# Side-chain swaps in a minibinder against V-type proton ATPase subunit E

The target was V-type proton ATPase subunit E from unclassified Planctomycetota, possibly a single domain of it.

Target sequence: MQETQKDLLDDMEREVLQEKERLEAATKKQIEDIKAASEKEVKRLREEVLKSVDEKLKLECTRSLARAEQEVKNSILLKKQGIIESLLKEVEDTVLKAREEEFYPMLFKQMLLEALKELEGEAIIEVHPSDKALCQEIIRELGRNCRIEDLKGISGGVVLTSPDGRVTIHNSLQSRIKNARKRAMEEVARVLFKETTLA

Starting binder sequence: MSEEERERQERFEREKERAFRRLRERLERRHDPEVAEFLFRKAQAMMIVLEHFFAGMDDDPDDFEFVPPEGFEGPPLRLFGKLTAKQ

Predicted structure:
Amino acid sequence: MQETQKDLLDDMEREVLQEKERLEAATKKQIEDIKAASEKEVKRLREEVLKSVDEKLKLECTRSLARAEQEVKNSILLKKQGIIESLLKEVEDTVLKAREEEFYPMLFKQMLLEALKELEGEAIIEVHPSDKALCQEIIRELGRNCRIEDLKGISGGVVLTSPDGRVTIHNSLQSRIKNARKRAMEEVARVLFKETTLA
Amino acid sequence: MSEEERERQERFEREKERAFRRLRERLERRHDPEVAEFLFRKAQAMMIVLEHFFAGMDDDPDDFEFVPPEGFEGPPLRLFGKLTAKQ
């Protein structure tokens, strides 16, 4: 009787141990499967992130190159403008020294005659003090009735004013070069840079 | 434009062409080709401004001479003045 009860208990303990081992093995397998799935998902996510970063970097490189190209283009335009301004200044400085040249009396006469064509009748002629005697001689030869006055700030040439003050004709060296610069600008740019300024 | 004005303009253009040809030869002897080309264009552009400066002047062509400043590398200003004075 006591041995039969012991045999039954021993059999039950063995069954419980076997079931425990089966549960432990199944749990271990589930843990291994979860770890493998997790590792696979981490690799997949790592690859997705790296691809996204690569695409962002390529886009940023494209944008950076576009900005650099625009900056170079703008720099070239500013440089071209500076070259033109330097050239125009060089010509201006040359013509403003014309009063020191042997041809100046003839240049002055031409500037005076041109201005007189624009204003008929009596005129007030403003000139540099150094040009006053020359101006008087020319006016006398023309037989015009004009009053001649000093203008120390004039670089050379003439400023004509009507007696009523309503009309003023500027034909000084400085006014003439300013007008020449305006009229020549498009041609200067075209010649210097071989640009059809619009094409 | 009168026939006389046309003839003066044609003479001016021929003399200008000759002066610029001489300038180009000098620049090409003294400078690299790219520098010589730029300096030549600079001289052409300066001449364009001067032509506008002198435009419309009626003159006795024999009395107008302009001697260039020392160190000026463009066409001689004497030629510029002489040509414009002959209009």

All structures and binding outcomes here were computed, not measured.

## 1. D58L/F66Y

D58L/F66Y left computed binding about level, so the parent sequence stayed. In the binder's loop, Asp58 had made a salt bridge with target Lys117 and a backbone hydrogen bond with Gln110; Leu58 kept neither. Binder Tyr66 retained the phenylalanine's contact with target Phe103 but not Glu101. These lost contacts apparently contributed little.

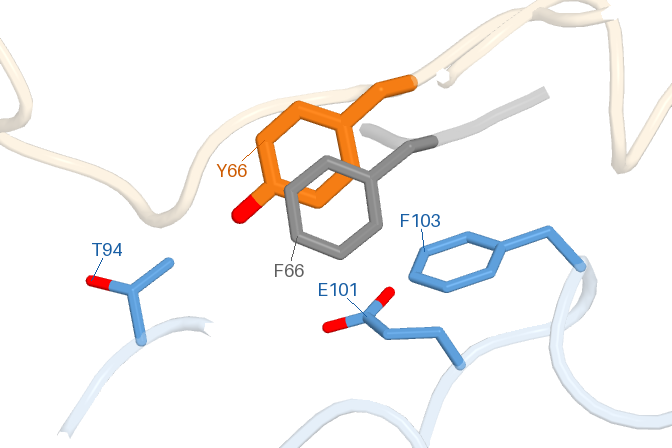
F66Y near target Thr94, Glu101 and Phe103, with the old side chain gray, the new one orange and target residues blue. Only one of the repeated predictions is pictured each time, with dashes for its possible hydrogen bonds; the description keeps to bonds found in a majority of the models.

## 2. H52Y/D59G

With H52Y/D59G, computed binding went up, and this variant became the parent sequence. On the binder's second helix, Tyr52 lay against target Ala180, Arg183 and Ala184 and hydrogen-bonded to Glu187, just as histidine had. Loop position 59 still only grazed target Gln110, while binder Phe66 gained target Val95 and Ala98. A larger ring may cover the alanines better, or glycine may relax the loop; the pairing left this open.

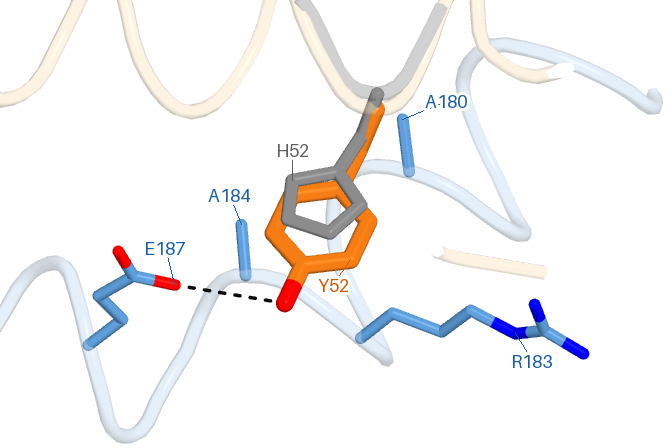
H52Y beside target Ala180, Arg183, Ala184 and Glu187.

## 3. I48H/V49W/M57G

The I48H/V49W/M57G variant was far less likely to bind, by the model, and could not be placed reliably. In the parent sequence, Ile48 had touched target Glu187 and Val191, Val49 had met Leu88 and Val91, and Met57 had reached Leu107, Met111 and Arg176. Tryptophan may have crowded a snug site while histidine and glycine removed hydrophobic surface.

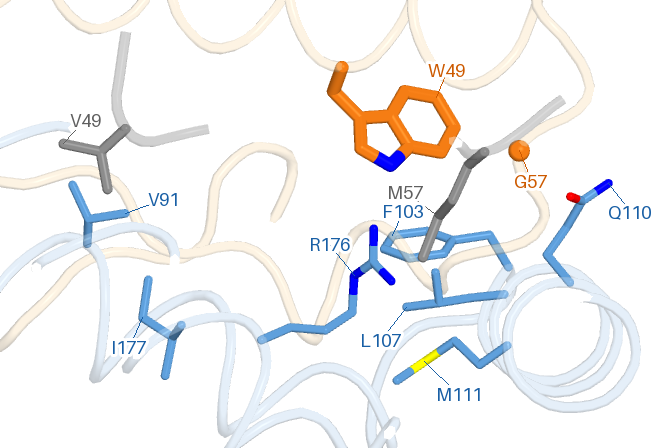
V49W and M57G laid onto the earlier pose, near target Val91, Leu107, Met111 and Arg176.

## 4. I48E/F54Q/M57T

I48E/F54Q/M57T sent computed binding down sharply, leaving no dependable pose. Three hydrophobic binder residues became polar or charged, including Phe54, which had only brushed target Leu107 and Arg176. Glu48 would have faced target Glu187, so repulsion may have compounded the loss of nonpolar packing.

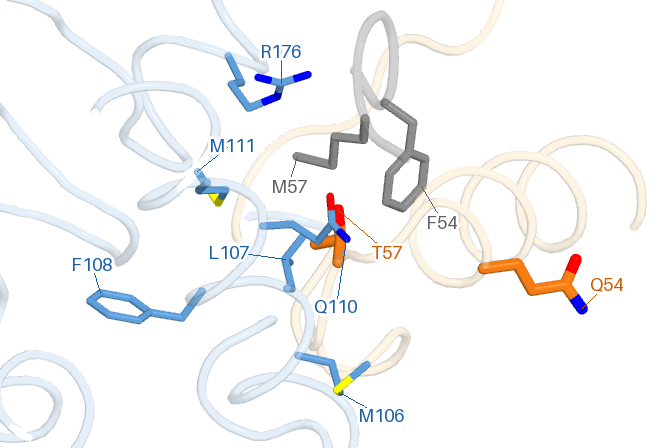
M57T and F54Q laid onto the earlier pose, near target Leu107, Gln110, Met111 and Arg176.

## 5. K42R/I48M/V49N

For K42R/I48M/V49N, the model made binding much less likely and found no convincing arrangement. Binder Lys42 had rested on target Leu87 and formed a salt bridge with Glu90. Arginine preserved its charge, and Met48 remained hydrophobic. Asn49 was thus the likeliest cause, putting a polar amide against target Leu88 and Val91, though it was never tried alone.

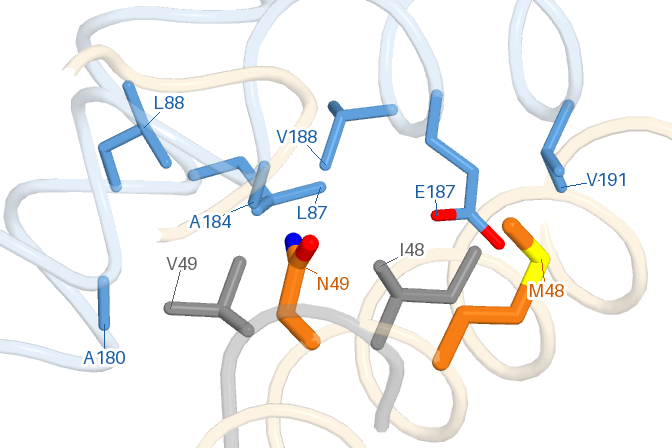
V49N and I48M laid onto the earlier pose, near target Leu88, Glu187, Val188 and Val191.

## 6. K42V/Q44M/E65H

Computed binding went down with K42V/Q44M/E65H. Binder Val42 touched target Leu192, giving up lysine's contact with Leu87 and its salt bridge to Glu90. Binder Met44 met target Val191 as glutamine had, and His65 lost glutamate's faint loop contacts. The missing charge pair was a plausible cost, although binder Val49 also lost target Leu88.

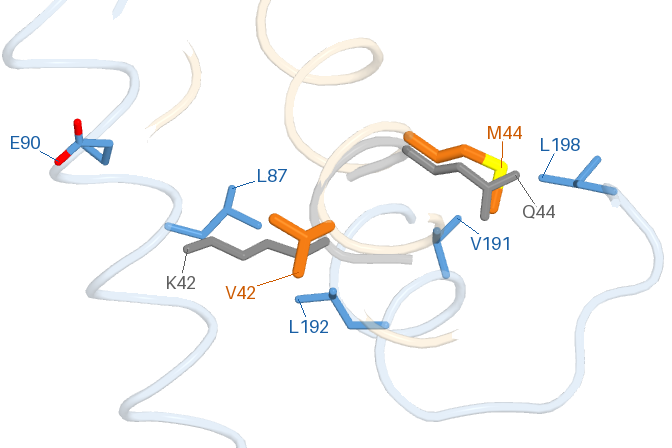
K42V and Q44M near target Leu87, Glu90, Val191 and Leu192.

## 7. F53Y/D63E

F53Y/D63E was about as likely to bind as the parent sequence, by the model, and was not kept. Binder Tyr53 preserved phenylalanine's contacts with target Val95 and Ile177 and the backbone hydrogen bond to Arg176, while trading packing on Leu173 and Arg176 for Val91, Glu92 and Ala180. This site seemed to accept either ring. Loop position 63 stayed peripheral.

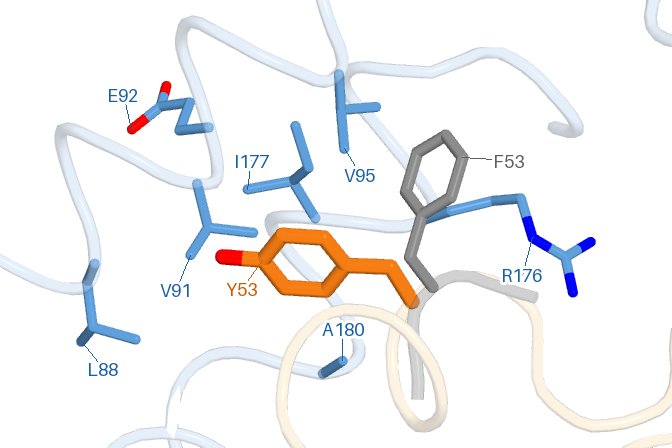
F53Y among target Val91, Glu92, Val95, Arg176, Ile177 and Ala180.

## 8. R41Y/F64W

R41Y/F64W lowered computed binding. Binder Tyr41 removed the positive charge beside target Lys194, but lost arginine's contact with Leu192. In the binder's loop, Trp64 touched only target Leu107, whereas phenylalanine had also covered Phe103 and Met106. Poorer packing may have outweighed any relief from repulsion.

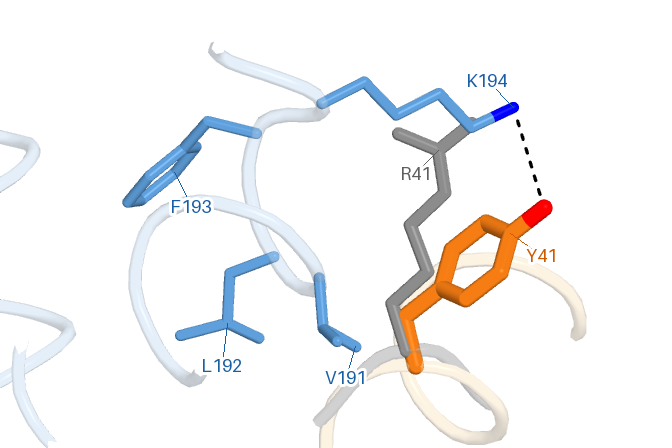
R41Y beside target Val191, Leu192 and Lys194.

## 9. R22E/M57E

After R22E/M57E, computed binding went up, making this the parent sequence. Position 22, on the binder's first helix, had no lasting target contact before or after. Binder Glu57 left methionine's site at target Leu107, Met111 and Arg176 and lay loosely near Asn179 and Arg183.

The pose shifted: binder Phe53 gained target Leu107, and Phe54 gained Phe103 and a backbone hydrogen bond to Arg176. The binder's Asp58 salt bridge disappeared. The gain may have come from these rings settling onto the hydrophobic patch, though neither swap was isolated.

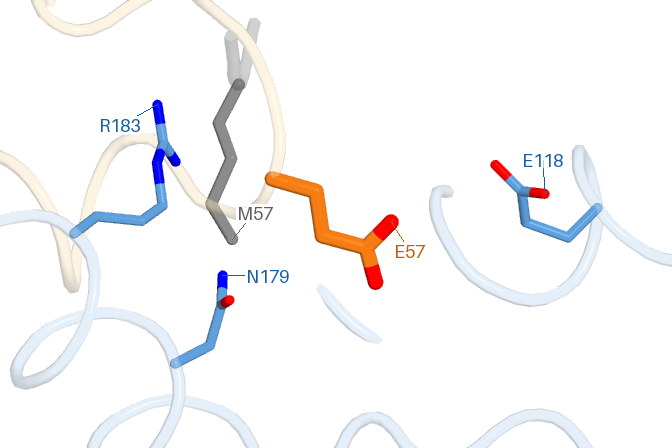
M57E near target Glu118, Asn179 and Arg183, with the old binder laid onto the new pose.

## 10. D58E/F72L/G81A

The D58E/F72L/G81A variant was more likely to bind, by the model, and replaced the parent sequence. Binder Glu58 made a backbone hydrogen bond with target Arg183, which aspartate had merely skimmed. Binder Leu72 kept phenylalanine's contacts with target Met106, Leu107 and Gln110. Ala81, like glycine, made no stable target contact but may have steadied the binder's third helix. Any of these could have helped.

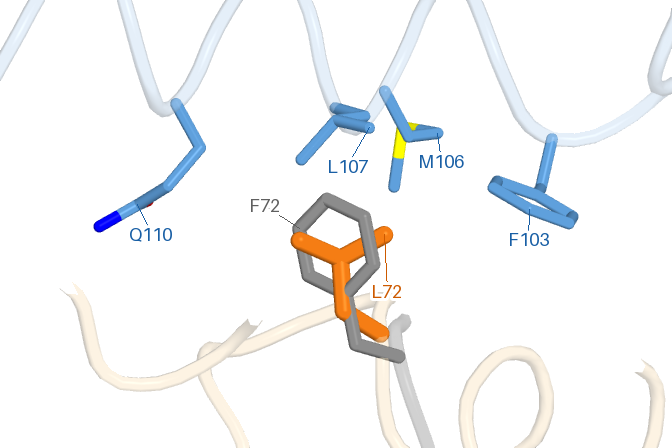
F72L against target Phe103, Met106, Leu107 and Gln110.

## 11. F38Y/Y52K

With F38Y/Y52K, computed binding dropped steeply. The binder adopted a different pose in which neither new residue held the target. Binder Phe38 had covered target Ile83 and Leu192, a nonpolar site that may disfavor a hydroxyl. Lys52 replaced the ring over target Ala180, Arg183 and Ala184 with a positive charge that Arg183 could repel.

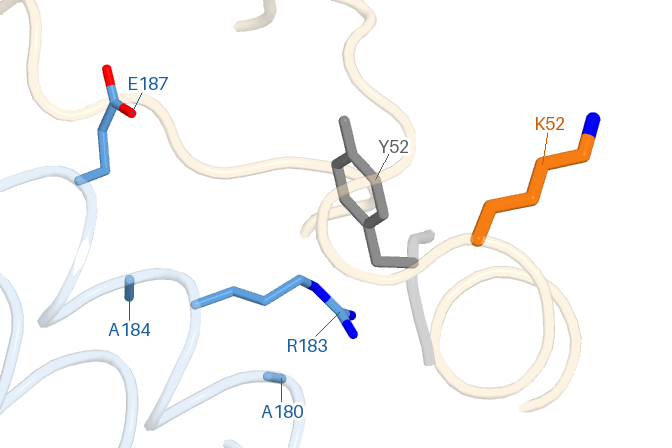
Y52K with target Ala180, Arg183, Ala184 and Glu187.

## 12. L77F/T84V

L77F/T84V made binding less likely, by the model. Both positions lay on the binder's third helix, without persistent target contact before or after. Elsewhere, binder Leu72 lost target Met106, Pro69 lost Gln110, and Glu58 came near the like-charged Glu118. The effect was presumably indirect, as no contact at the swapped positions explained it.

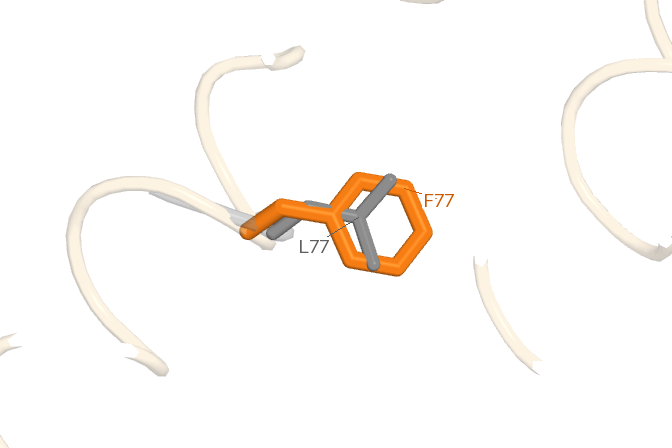
L77F, with no target residue close enough to draw.

## 13. I48P/Y52L

I48P/Y52L brought a large fall in computed binding, with no trustworthy pose. Proline lacks the backbone amide hydrogen that a helix needs, so it may have distorted the binder's second helix where Ile48 had met target Glu187 and Val191. Leu52 also removed the ring from target Ala180, Arg183 and Ala184.

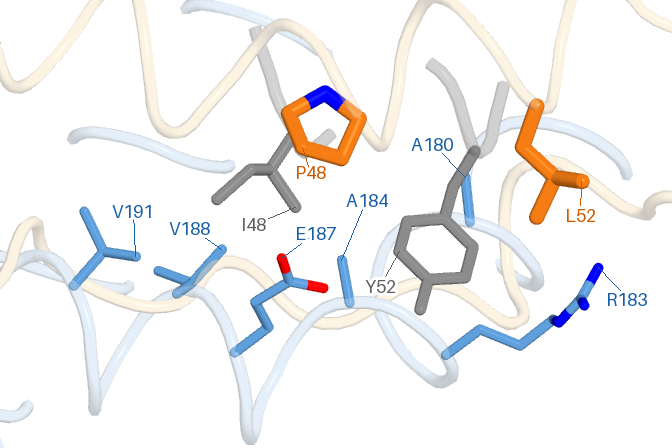
Y52L and I48P laid onto the earlier pose, near target Ala180, Arg183, Ala184, Glu187 and Val191.

## 14. L72Y/L83H

Binding became far less likely, by the model, with L72Y/L83H. Binder Tyr72 kept target Met106 and Leu107 but lost Gln110. On the binder's third helix, Leu83 had touched target Glu90, Val91 and Thr94; histidine reached only Glu90. Since an aromatic ring had served at position 72 earlier, the lost leucine packing at 83 was the stronger suspect.

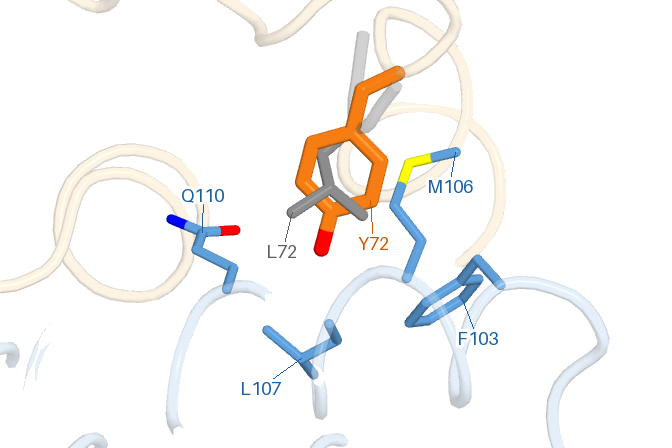
L72Y against target Phe103, Met106, Leu107 and Gln110.

## 15. Y52H/E57G

Y52H/E57G pushed computed binding far down. Binder His52 touched the same target residues as tyrosine, while Gly57 left Asn179 and Arg183 and grazed Arg176. The pose moved, pulling binder Phe53 and Phe54 off target Leu107, and Phe54 off Phe103. This suggested that Glu57 helped position those rings, though the histidine may have contributed to the fall.

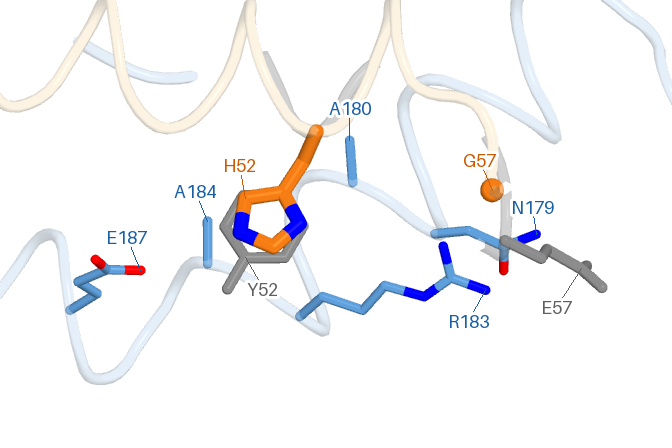
Y52H and E57G near target Asn179, Ala180, Arg183, Ala184 and Glu187.

## 16. L50I/L79S/L83F

The L50I/L79S/L83F variant was much less likely to bind, by the model. Binder Ile50 loosened leucine's contact with target Val91. Ser79 kept target Phe103 but lost Thr94 and Glu101, and Phe83 kept Thr94 but lost Glu90 and Val91. The binder's leucines apparently fitted this surface better than this mix of shapes.

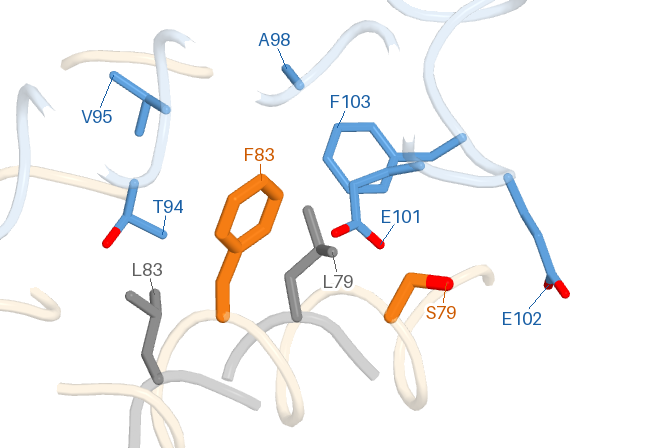
L83F and L79S near target Thr94, Glu101 and Phe103, with the old binder laid onto the new pose.

## 17. L50Y/G71Y

Under L50Y/G71Y, computed binding went down heavily. Binder Tyr50 added target Val95 to leucine's contact with Val91, and Tyr71 pressed on Met106, which glycine had scarcely reached. However, binder Ala45 lost target Leu87, Glu58 lost its hydrogen bond to Arg183, and Pro69 lost Gln110. The added bulk may have disturbed the wider fit.

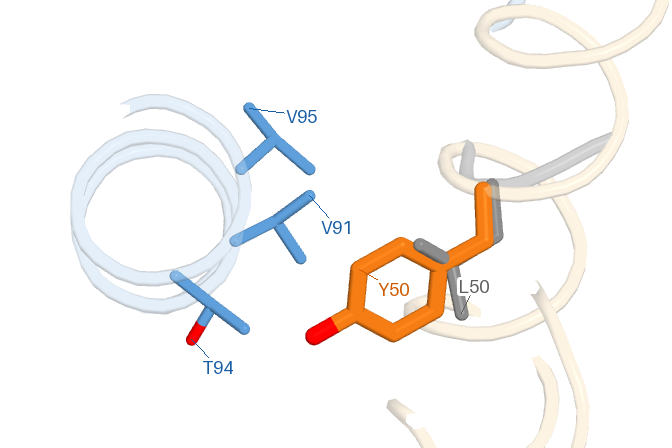
L50Y beside target Val91, Thr94 and Val95.

## The final design and what the target wants

Variant 10 was the best overall, carrying R22E/H52Y/M57E/D58E/D59G/F72L/G81A. By the model, it was far more likely to bind than the starting binder, and its interface was confidently predicted.

Final sequence: MSEEERERQERFEREKERAFRELRERLERRHDPEVAEFLFRKAQAMMIVLEYFFAGEEGDPDDFEFVPPEGLEGPPLRLFAKLTAKQ

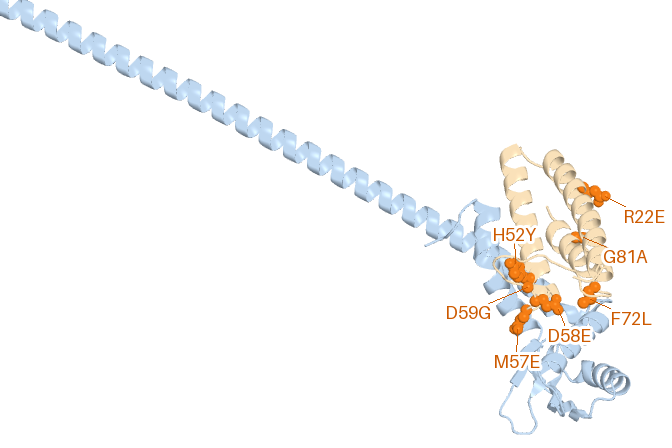
The final complex, with the target pale blue, the binder pale orange and side chains changed from the start as orange spheres.

The predictions favor a largely hydrophobic face on the binder's second helix. Phe38 covers target Ile83 and Leu192, while Ala45, Met46, Ile48, Val49 and Leu50 line the surface formed by target Leu87, Leu88, Val91, Val188 and Val191. Binder Lys42 supplies a positive partner for target Glu90. Aromatic rings suit binder positions 52 to 54: tyrosine over target Ala180, Arg183 and Ala184, phenylalanine or tyrosine at Val95 and Ile177, and phenylalanine at Phe103 and Leu107.

Beyond that helix, the predictions favor an acidic, flexible binder segment, Glu57, Glu58 and Gly59, beside target Arg183. They also favor leucines at binder positions 72, 79 and 83, covering target Met106 and Leu107, Thr94 and Phe103, and Val91, respectively.

Variants fared worse in prediction when they put polar residues or proline at binder positions 48 and 49, added bulk at 49 or 50, removed the ring at 52 or the charge at 42, or replaced Leu79 or Leu83. Because every variant combined swaps, each of these preferences remains an inference.